A methionine lay in the middle of the site on coenzyme PQQ synthesis protein D (PqqD), among the greasy side chains of two helices, with charged residues around the rim. A 64-residue minibinder met this surface with its first and third helices.

Target sequence: MKMIDITDRLNFEENSCLIIKGKEIEVNSDAPSMLKVLQFMSGDAGAKEVNEAYETLFPEESREKLAKLKLSFDDLIVVIKAAVELITGEKQEKE

Starting binder: SEEEEARKIKEVYEEALRELRKNGKEEMAEDIEKMYKKFLETGEIANFMYRLLETILDLVEERQ

Predicted structure:
Amino acid sequence: MKMIDITDRLNFEENSCLIIKGKEIEVNSDAPSMLKVLQFMSGDAGAKEVNEAYETLFPEESREKLAKLKLSFDDLIVVIKAAVELITGEKQEKE
Amino acid sequence: SEEEEARKIKEVYEEALRELRKNGKEEMAEDIEKMYKKFLETGEIANFMYRLLETILDLVEERQ
Repeated sequence: MKMIDITDRLNFEENSCLIIKGKEIEVNSDAPSMLKVLQFMSGDAGAKEVNEAYETLFPEESREKLAKLKLSFDDLIVVIKAAVELITGEKQEKE
Repeated sequence: SEEEEARKIKEVYEEALRELRKNGKEEMAEDIEKMYKKFLETGEIANFMYRLLETILDLVEERQ
């Protein structure tokens, strides 16, 4: 069962969520979280900064779900990119 | 405000550009420069913020 359900991303009135293996993973979509992530991430960023971005973008419940998936570092980067895309898509729609 | 966000975005952009060139990633640096110029023309802060973070994450991924 898969797995590119763009329509549901457009309907997030309350919380924004990613869908991963059918699980809903809530994302912190508030403006302070995005600016904070941007401030962690710089051209000199490494694994520590990626982890800080991860902890900022995903509430504890979401991180528990993601931990059970045993994601590689590369997969975690894909997940973070998807979360950022979700949040920025919401801002573009609002105008 | 959008002006404050744009200023912070510029600071992060300049640092990312410097790191990309330091690491020999000239094609990525040129791509992000083009996208920054488009941001200045269109004012689409959120779109460039995403592109910038994506570029930085690509750099991190490559260094792992």

That methionine, the target's M41, touched the binder's L53, I56 and L57. All structures and binding changes here were computed from modelled interfaces, not measured. Each mutant was compared with its parent, the best design up to that point.

## Mutant 1: A16P, A46Q, I56Y

According to the prediction, A16P, A46Q and I56Y made the binder worse at holding the target. In the parent, I56 rested on the target's M41, while A16 grazed its G43 and A46 its T88 and K91. The mutant could not be placed reliably. Proline may have disturbed the first helix, or tyrosine crowded M41.

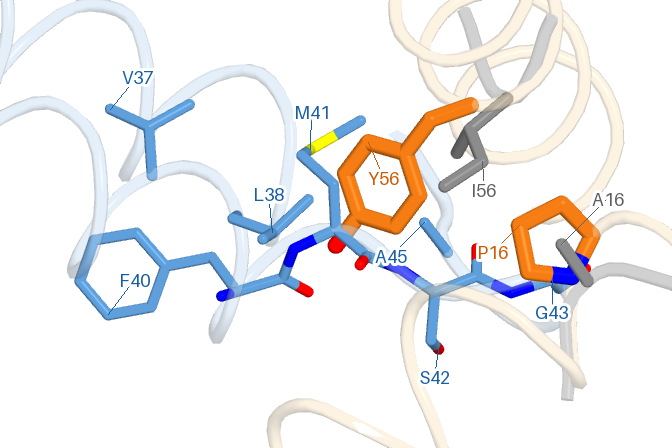
I56Y and A16P near the target's M41 and G43, overlaid on the parent's pose, with old side chains gray, new ones orange and target residues blue. The close-ups each come from a single predicted structure, whose polar contacts are dashed; the text follows the consensus of the predictions, so the two can differ.

## Mutant 2: I9Q, V12Y, E15H, I56T

With I9Q, V12Y, E15H and I56T, the predicted hold was looser than the parent's. The binder's V12 had lain against the target's L38 and S42, I9 had brushed L38, E15 had hydrogen-bonded to S42, and I56 had met M41. No dependable pose emerged, and any of these changes could have spoiled the fit.

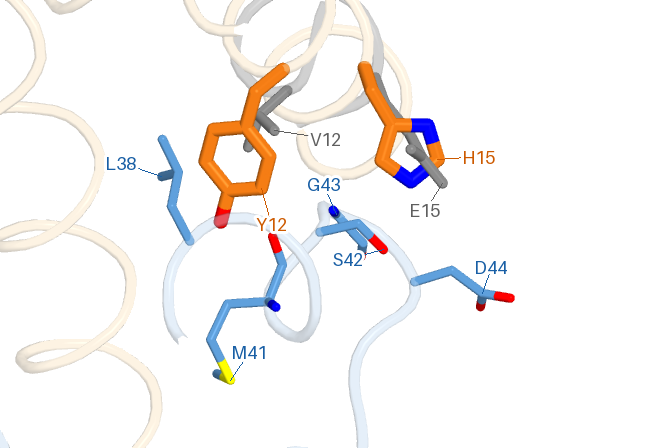
V12Y and E15H near the target's L38 and S42, overlaid on the parent's pose.

## Mutant 3: N47F, L57F, R63E

The short version for N47F, L57F and R63E was a prediction of worse binding. The binder's N47 had hydrogen-bonded to the target's Q92, R63 to the backbone of its A45, and L57 had leaned on its M41 and K81. The new pose was uncertain. Neither replacement could donate the old hydrogen bonds, and a ring at 57 may have been too bulky.

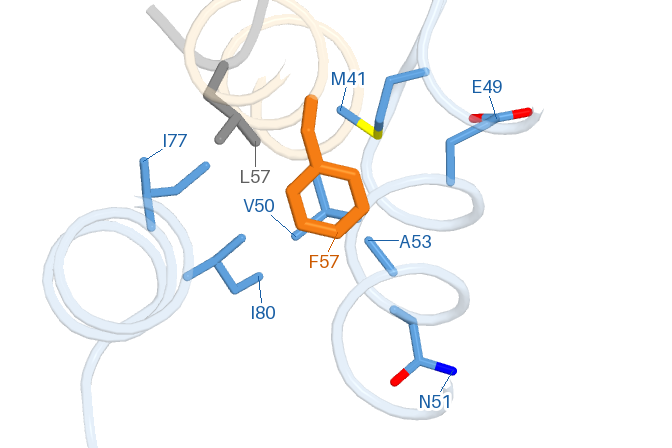
L57F near the target's M41, I77 and I80, overlaid on the parent's pose.

## Mutant 4: A16K, L57G, E61Y

With A16K, L57G and E61Y in place, the binder was expected to bind worse. E61Y removed a negative charge beside the target's D74, and A16K lengthened a residue near its G43. L57G, however, stripped away the side chain touching the target's M41 and K81, and glycine tends to weaken helices. Without a trustworthy pose, the cause stayed open.

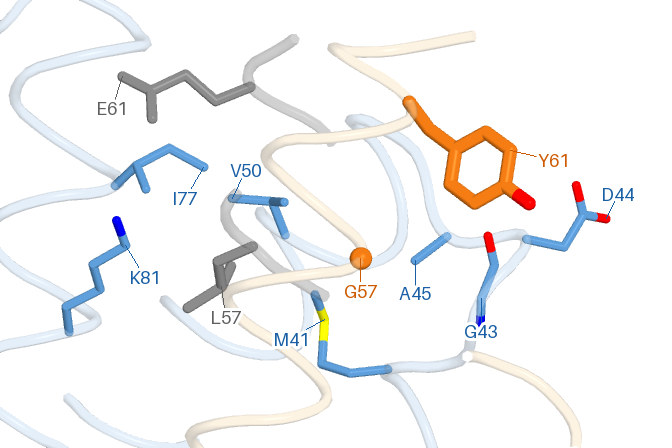
L57G and E61Y near the target's M41, I77 and K81, overlaid on the parent's pose.

## Mutant 5: A16S, E19N, A46L, R63N

The model judged that A16S, E19N, A46L and R63N made the binder better at holding the target. E19 had sat close to the target's similarly charged D44, whereas neutral N19 hydrogen-bonded to the backbone of its G43. The binder's L46 and M49 both reached the target's A31, and S16 grazed its S42. Meanwhile N63 gave up the bond to the target's A45, and L57 left M41. Less repulsion and new packing may have outweighed those losses, though no mutation was isolated. This mutant became the parent.

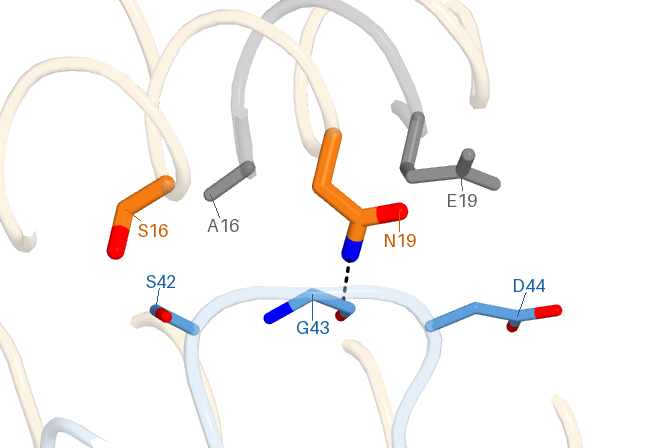
E19N and A16S beside the target's S42, G43 and D44.

## Mutant 6: V12L, M49Y, E61Y

Against the new parent, V12L, M49Y and E61Y gave a far looser predicted hold. The binder's M49 had spread over the target's A31, M34, L35 and L38, V12 had met its L38 and Q39, and E61 had formed a salt bridge with its K81. No convincing pose remained. Added bulk around L38 and the loss of that charge pair were both possible causes.

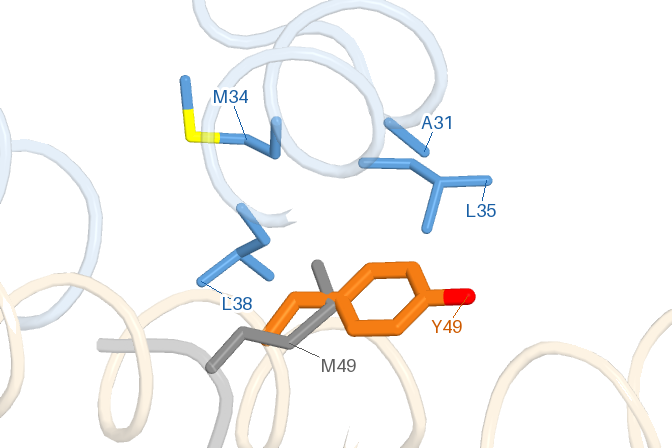
M49Y beside the target's A31, M34, L35 and L38.

## Mutant 7: L52V

For L52V, the forecast was worse binding. Both side chains touched the target's L38 from the third helix, so the contacts alone did not explain it. Valine is shorter and less comfortable in a helix, and may have covered L38 less snugly.

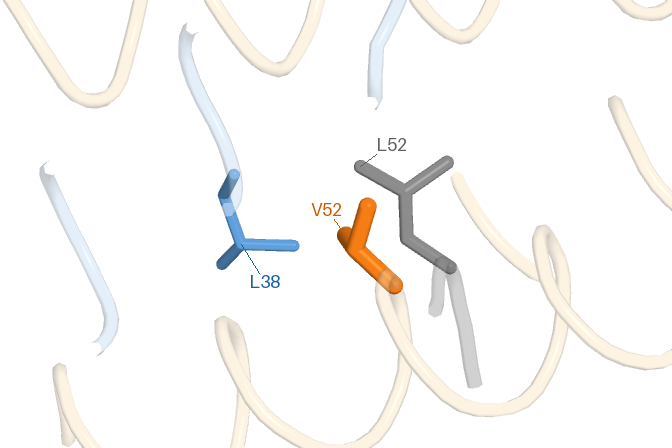
L52V beside the target's L38.

## Mutant 8: E54M

Carrying E54M, the binder was predicted to bind better. E54, in the third helix, had made no lasting contact with the target, but M54 lay against the target's K81. Lysine has a long hydrocarbon stem beneath its charged tip, and flexible methionine probably suited that stem. E54M was carried forward.

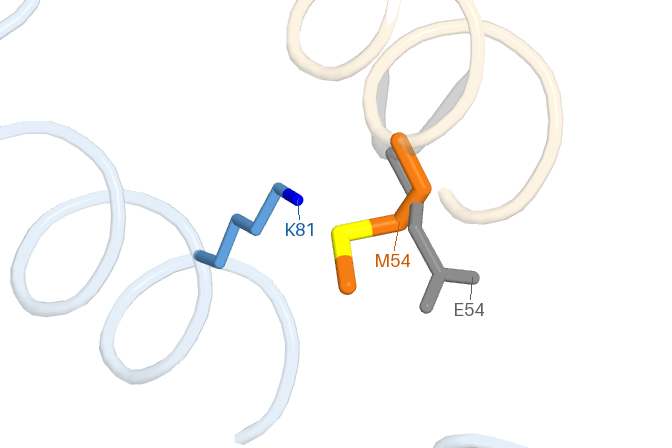
E54M beside the target's K81.

## Mutant 9: I56V

According to the prediction, I56V made the binder far worse at holding the target. V56 still touched the target's M41 and also met its E49, but the whole pose moved. The binder's N19 lost its packing against G43, Y50 traded the target's E85 for M34 and I87, and M54 reached its V84. Isoleucine's one extra carbon seemed to help seat the helix, and the new contacts evidently did not compensate.

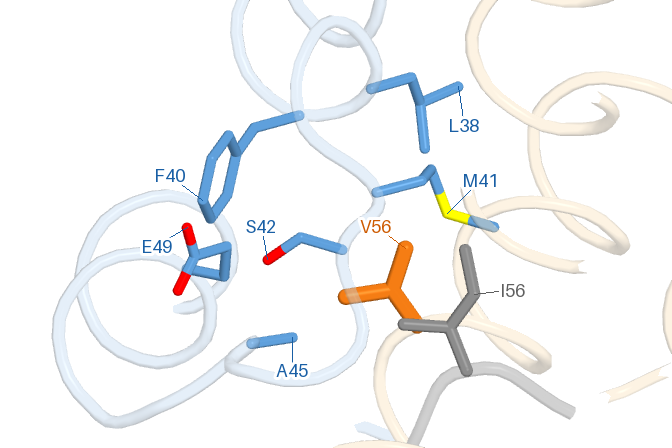
I56V near the target's L38, M41 and E49.

## Mutant 10: L53I

Beside the parent, L53I had a modelled hold that was neither firmer nor looser. Both isomers nestled among the target's M34, V37, L38, M41 and V84, suggesting that this hydrophobic patch accepted either shape. The binder's N47 gained a hydrogen bond to the target's E90, and Y50 met its Q92, without clear benefit. L53 was kept.

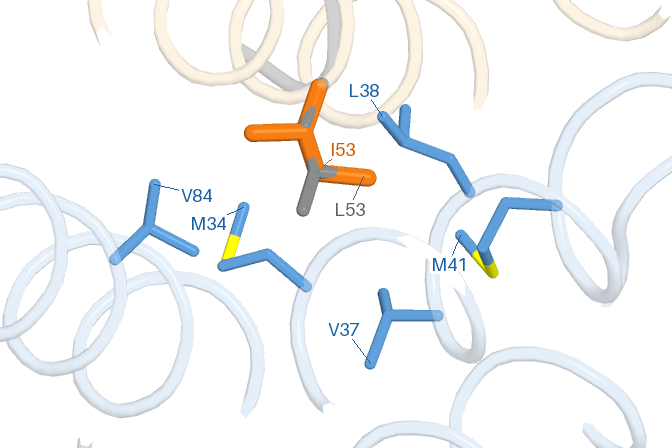
L53I among the target's M34, V37, L38, M41 and V84.

## Mutant 11: I9Q, L46S, L52K

In short, I9Q, L46S and L52K were predicted to bind far worse. The binder's I9 had brushed the target's L35, L46 had rested on its A31, and L52 on its L38. All became polar, and the model could not settle on a pose. A lysine charge against L38 looked costly, but its share was unknown.

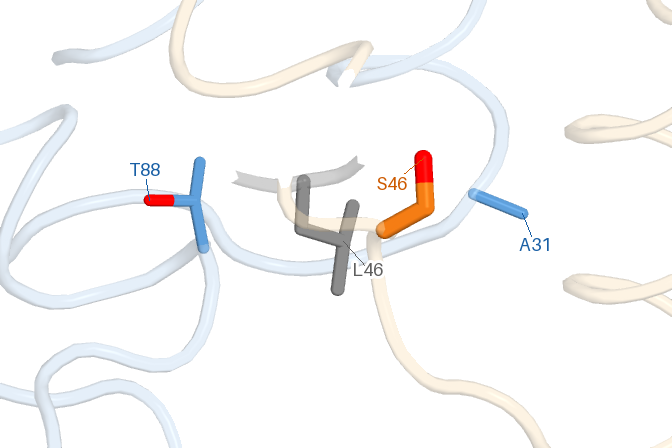
L46S near the target's A31 and T88.

## Mutant 12: L46Q

With L46Q alone, the binder was expected to bind far worse. Leucine had sat against the target's A31, while glutamine only skimmed A31 and T88. The binder's L53 also lost touch with the target's M34. Glutamine apparently surrendered hydrophobic packing without finding a hydrogen bond in return.

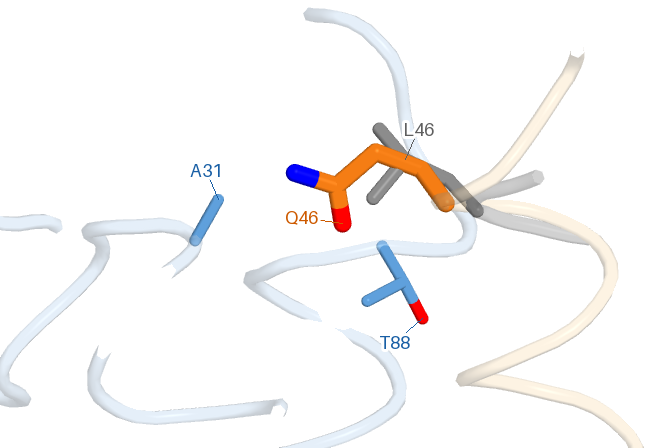
L46Q near the target's A31 and T88.

## Mutant 13: L46I

By the model's account, L46I made the binder worse at holding the target. I46 kept the contact with the target's A31, and the binder's M54 even gained its V84 and E85. The contacts did not explain the decline, although branching closer to the backbone may have fitted less well here.

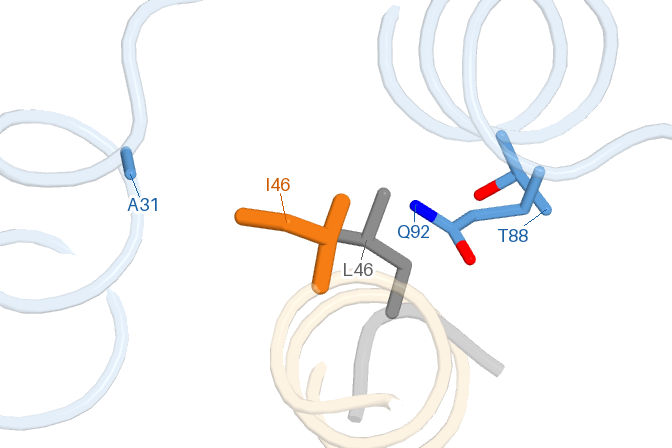
L46I near the target's A31, T88 and Q92.

## Mutant 14: Q64R

Relative to the parent, Q64R loosened the predicted hold. At the binder's tail, both residues lay against the target's F73, and a hydrogen bond to its D74 became a salt bridge. The binder's M54 again reached the target's V84 and E85. Nothing here accounted for the loss, but exposed salt bridges often yield little because water competes for both charges.

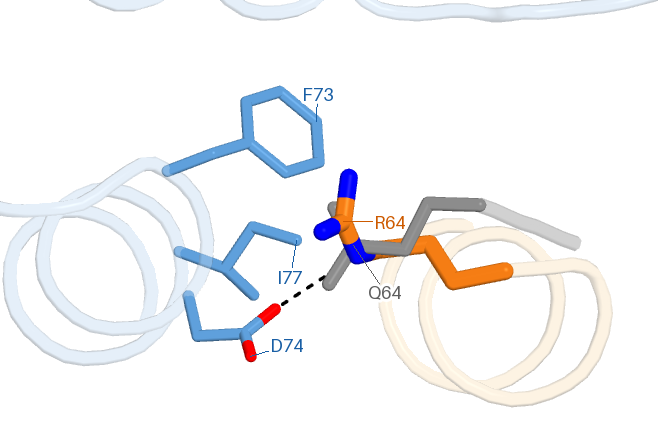
Q64R beside the target's F73, D74 and I77.

## Mutant 15: V12A, L46N, N47R

The forecast for V12A, L46N and N47R was better binding. A12 kept the target's L38 but let go of its Q39. N46 left the target's A31 to lie against T88 and hydrogen-bond to its backbone, something Q46 had not done. R47 formed a salt bridge with the target's E90, where N47 had lacked a stable partner, and the binder's Y50 exchanged V84 for Q92. The new polar links may have secured this end of the helix, though the credit could not be divided. This mutant became the parent.

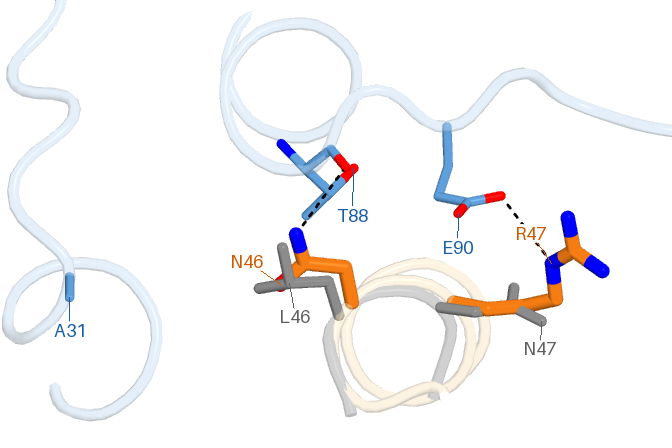
L46N and N47R near the target's A31, T88 and E90.

## Mutant 16: I9M, A12N, E15D

With I9M, A12N and E15D in the first helix, the binder was expected to bind far worse. I9 had touched the target's L35, A12 its L38, and E15 its S42 and G43. The mutant had no reliable placement. Asparagine brought a polar group to a greasy neighbour, and both it and aspartate may have weakened the helix.

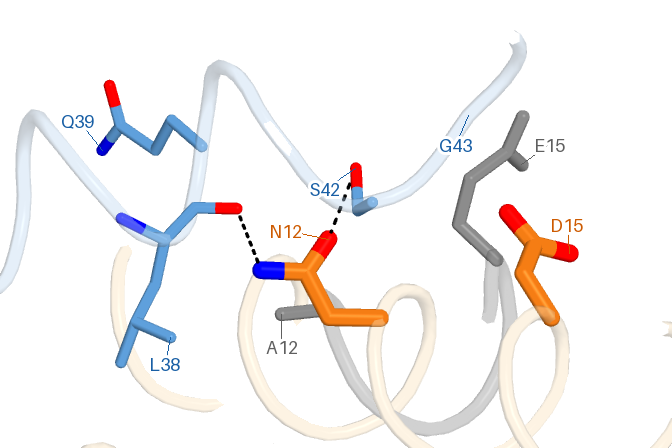
A12N and E15D near the target's L38, Q39, S42 and G43.

## Mutant 17: A12L, R47L, E61R

According to the prediction, A12L, R47L and E61R made the binder far worse at holding the target. L12 touched the target's L38 and Q39, and L47 still met its E90 but could not pair with the charge. R61 stayed on the target's I77, now putting a positive charge beside K81 in place of a salt bridge. The binder's N46 also lost T88. These polar losses offered a plausible, shared explanation.

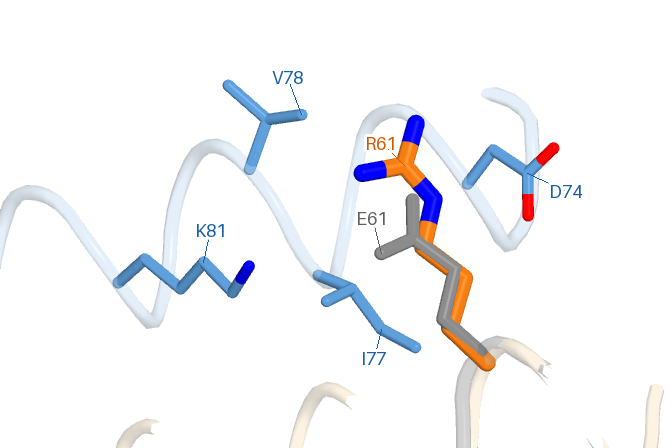
E61R near the target's D74, I77 and K81.

## What the target wanted

Mutant 15 was the best design overall, with a confidently modelled interface and far better predicted binding than the start. It carried V12A, A16S, E19N, A46N, N47R, E54M and R63N.

Final binder: SEEEEARKIKEAYEESLRNLRKNGKEEMAEDIEKMYKKFLETGEINRFMYRLLMTILDLVEENQ

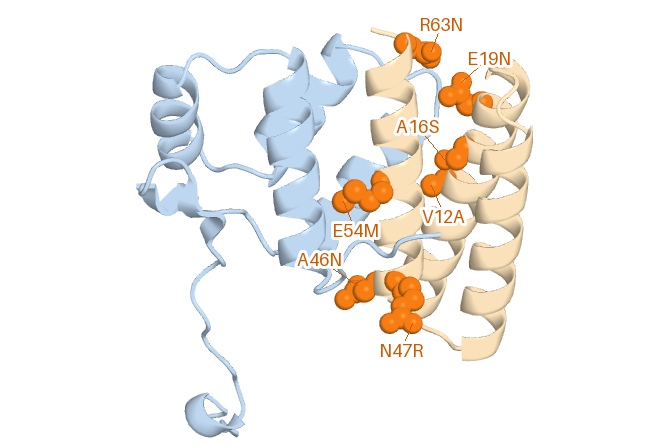
The final complex, with the target pale blue, the binder pale orange and side chains that differ from the start as orange spheres.

The predictions favored a closely fitted aliphatic core: binder L52 on the target's L38, I56 on its M41, and leucine or isoleucine at 53 between them. Shortening 52 or 56 to valine was disfavored. Around that core, the binder's M49 met the target's M34, Y50 lay along its stretch from E85 to Q92, L57 covered I77 and I80, and V60 and Q64 met F73.

At the target's K81, the model preferred methionine to glutamate at binder position 54, while acidic D58 and E61 paired with the charge. Position 46 seemed to need a definite partner, either leucine on the target's A31 or asparagine bonded to its T88 backbone; glutamine and isoleucine fell short of leucine.

On weaker evidence from combined mutations, the predictions favored small A12 against the target's L38, neutral N19 near its G43 and D44, and positive R47 at its E90. They argued, just as tentatively, against new aromatic bulk in the core, polar groups against L38, proline or glycine within the helices, and a positive charge facing K81.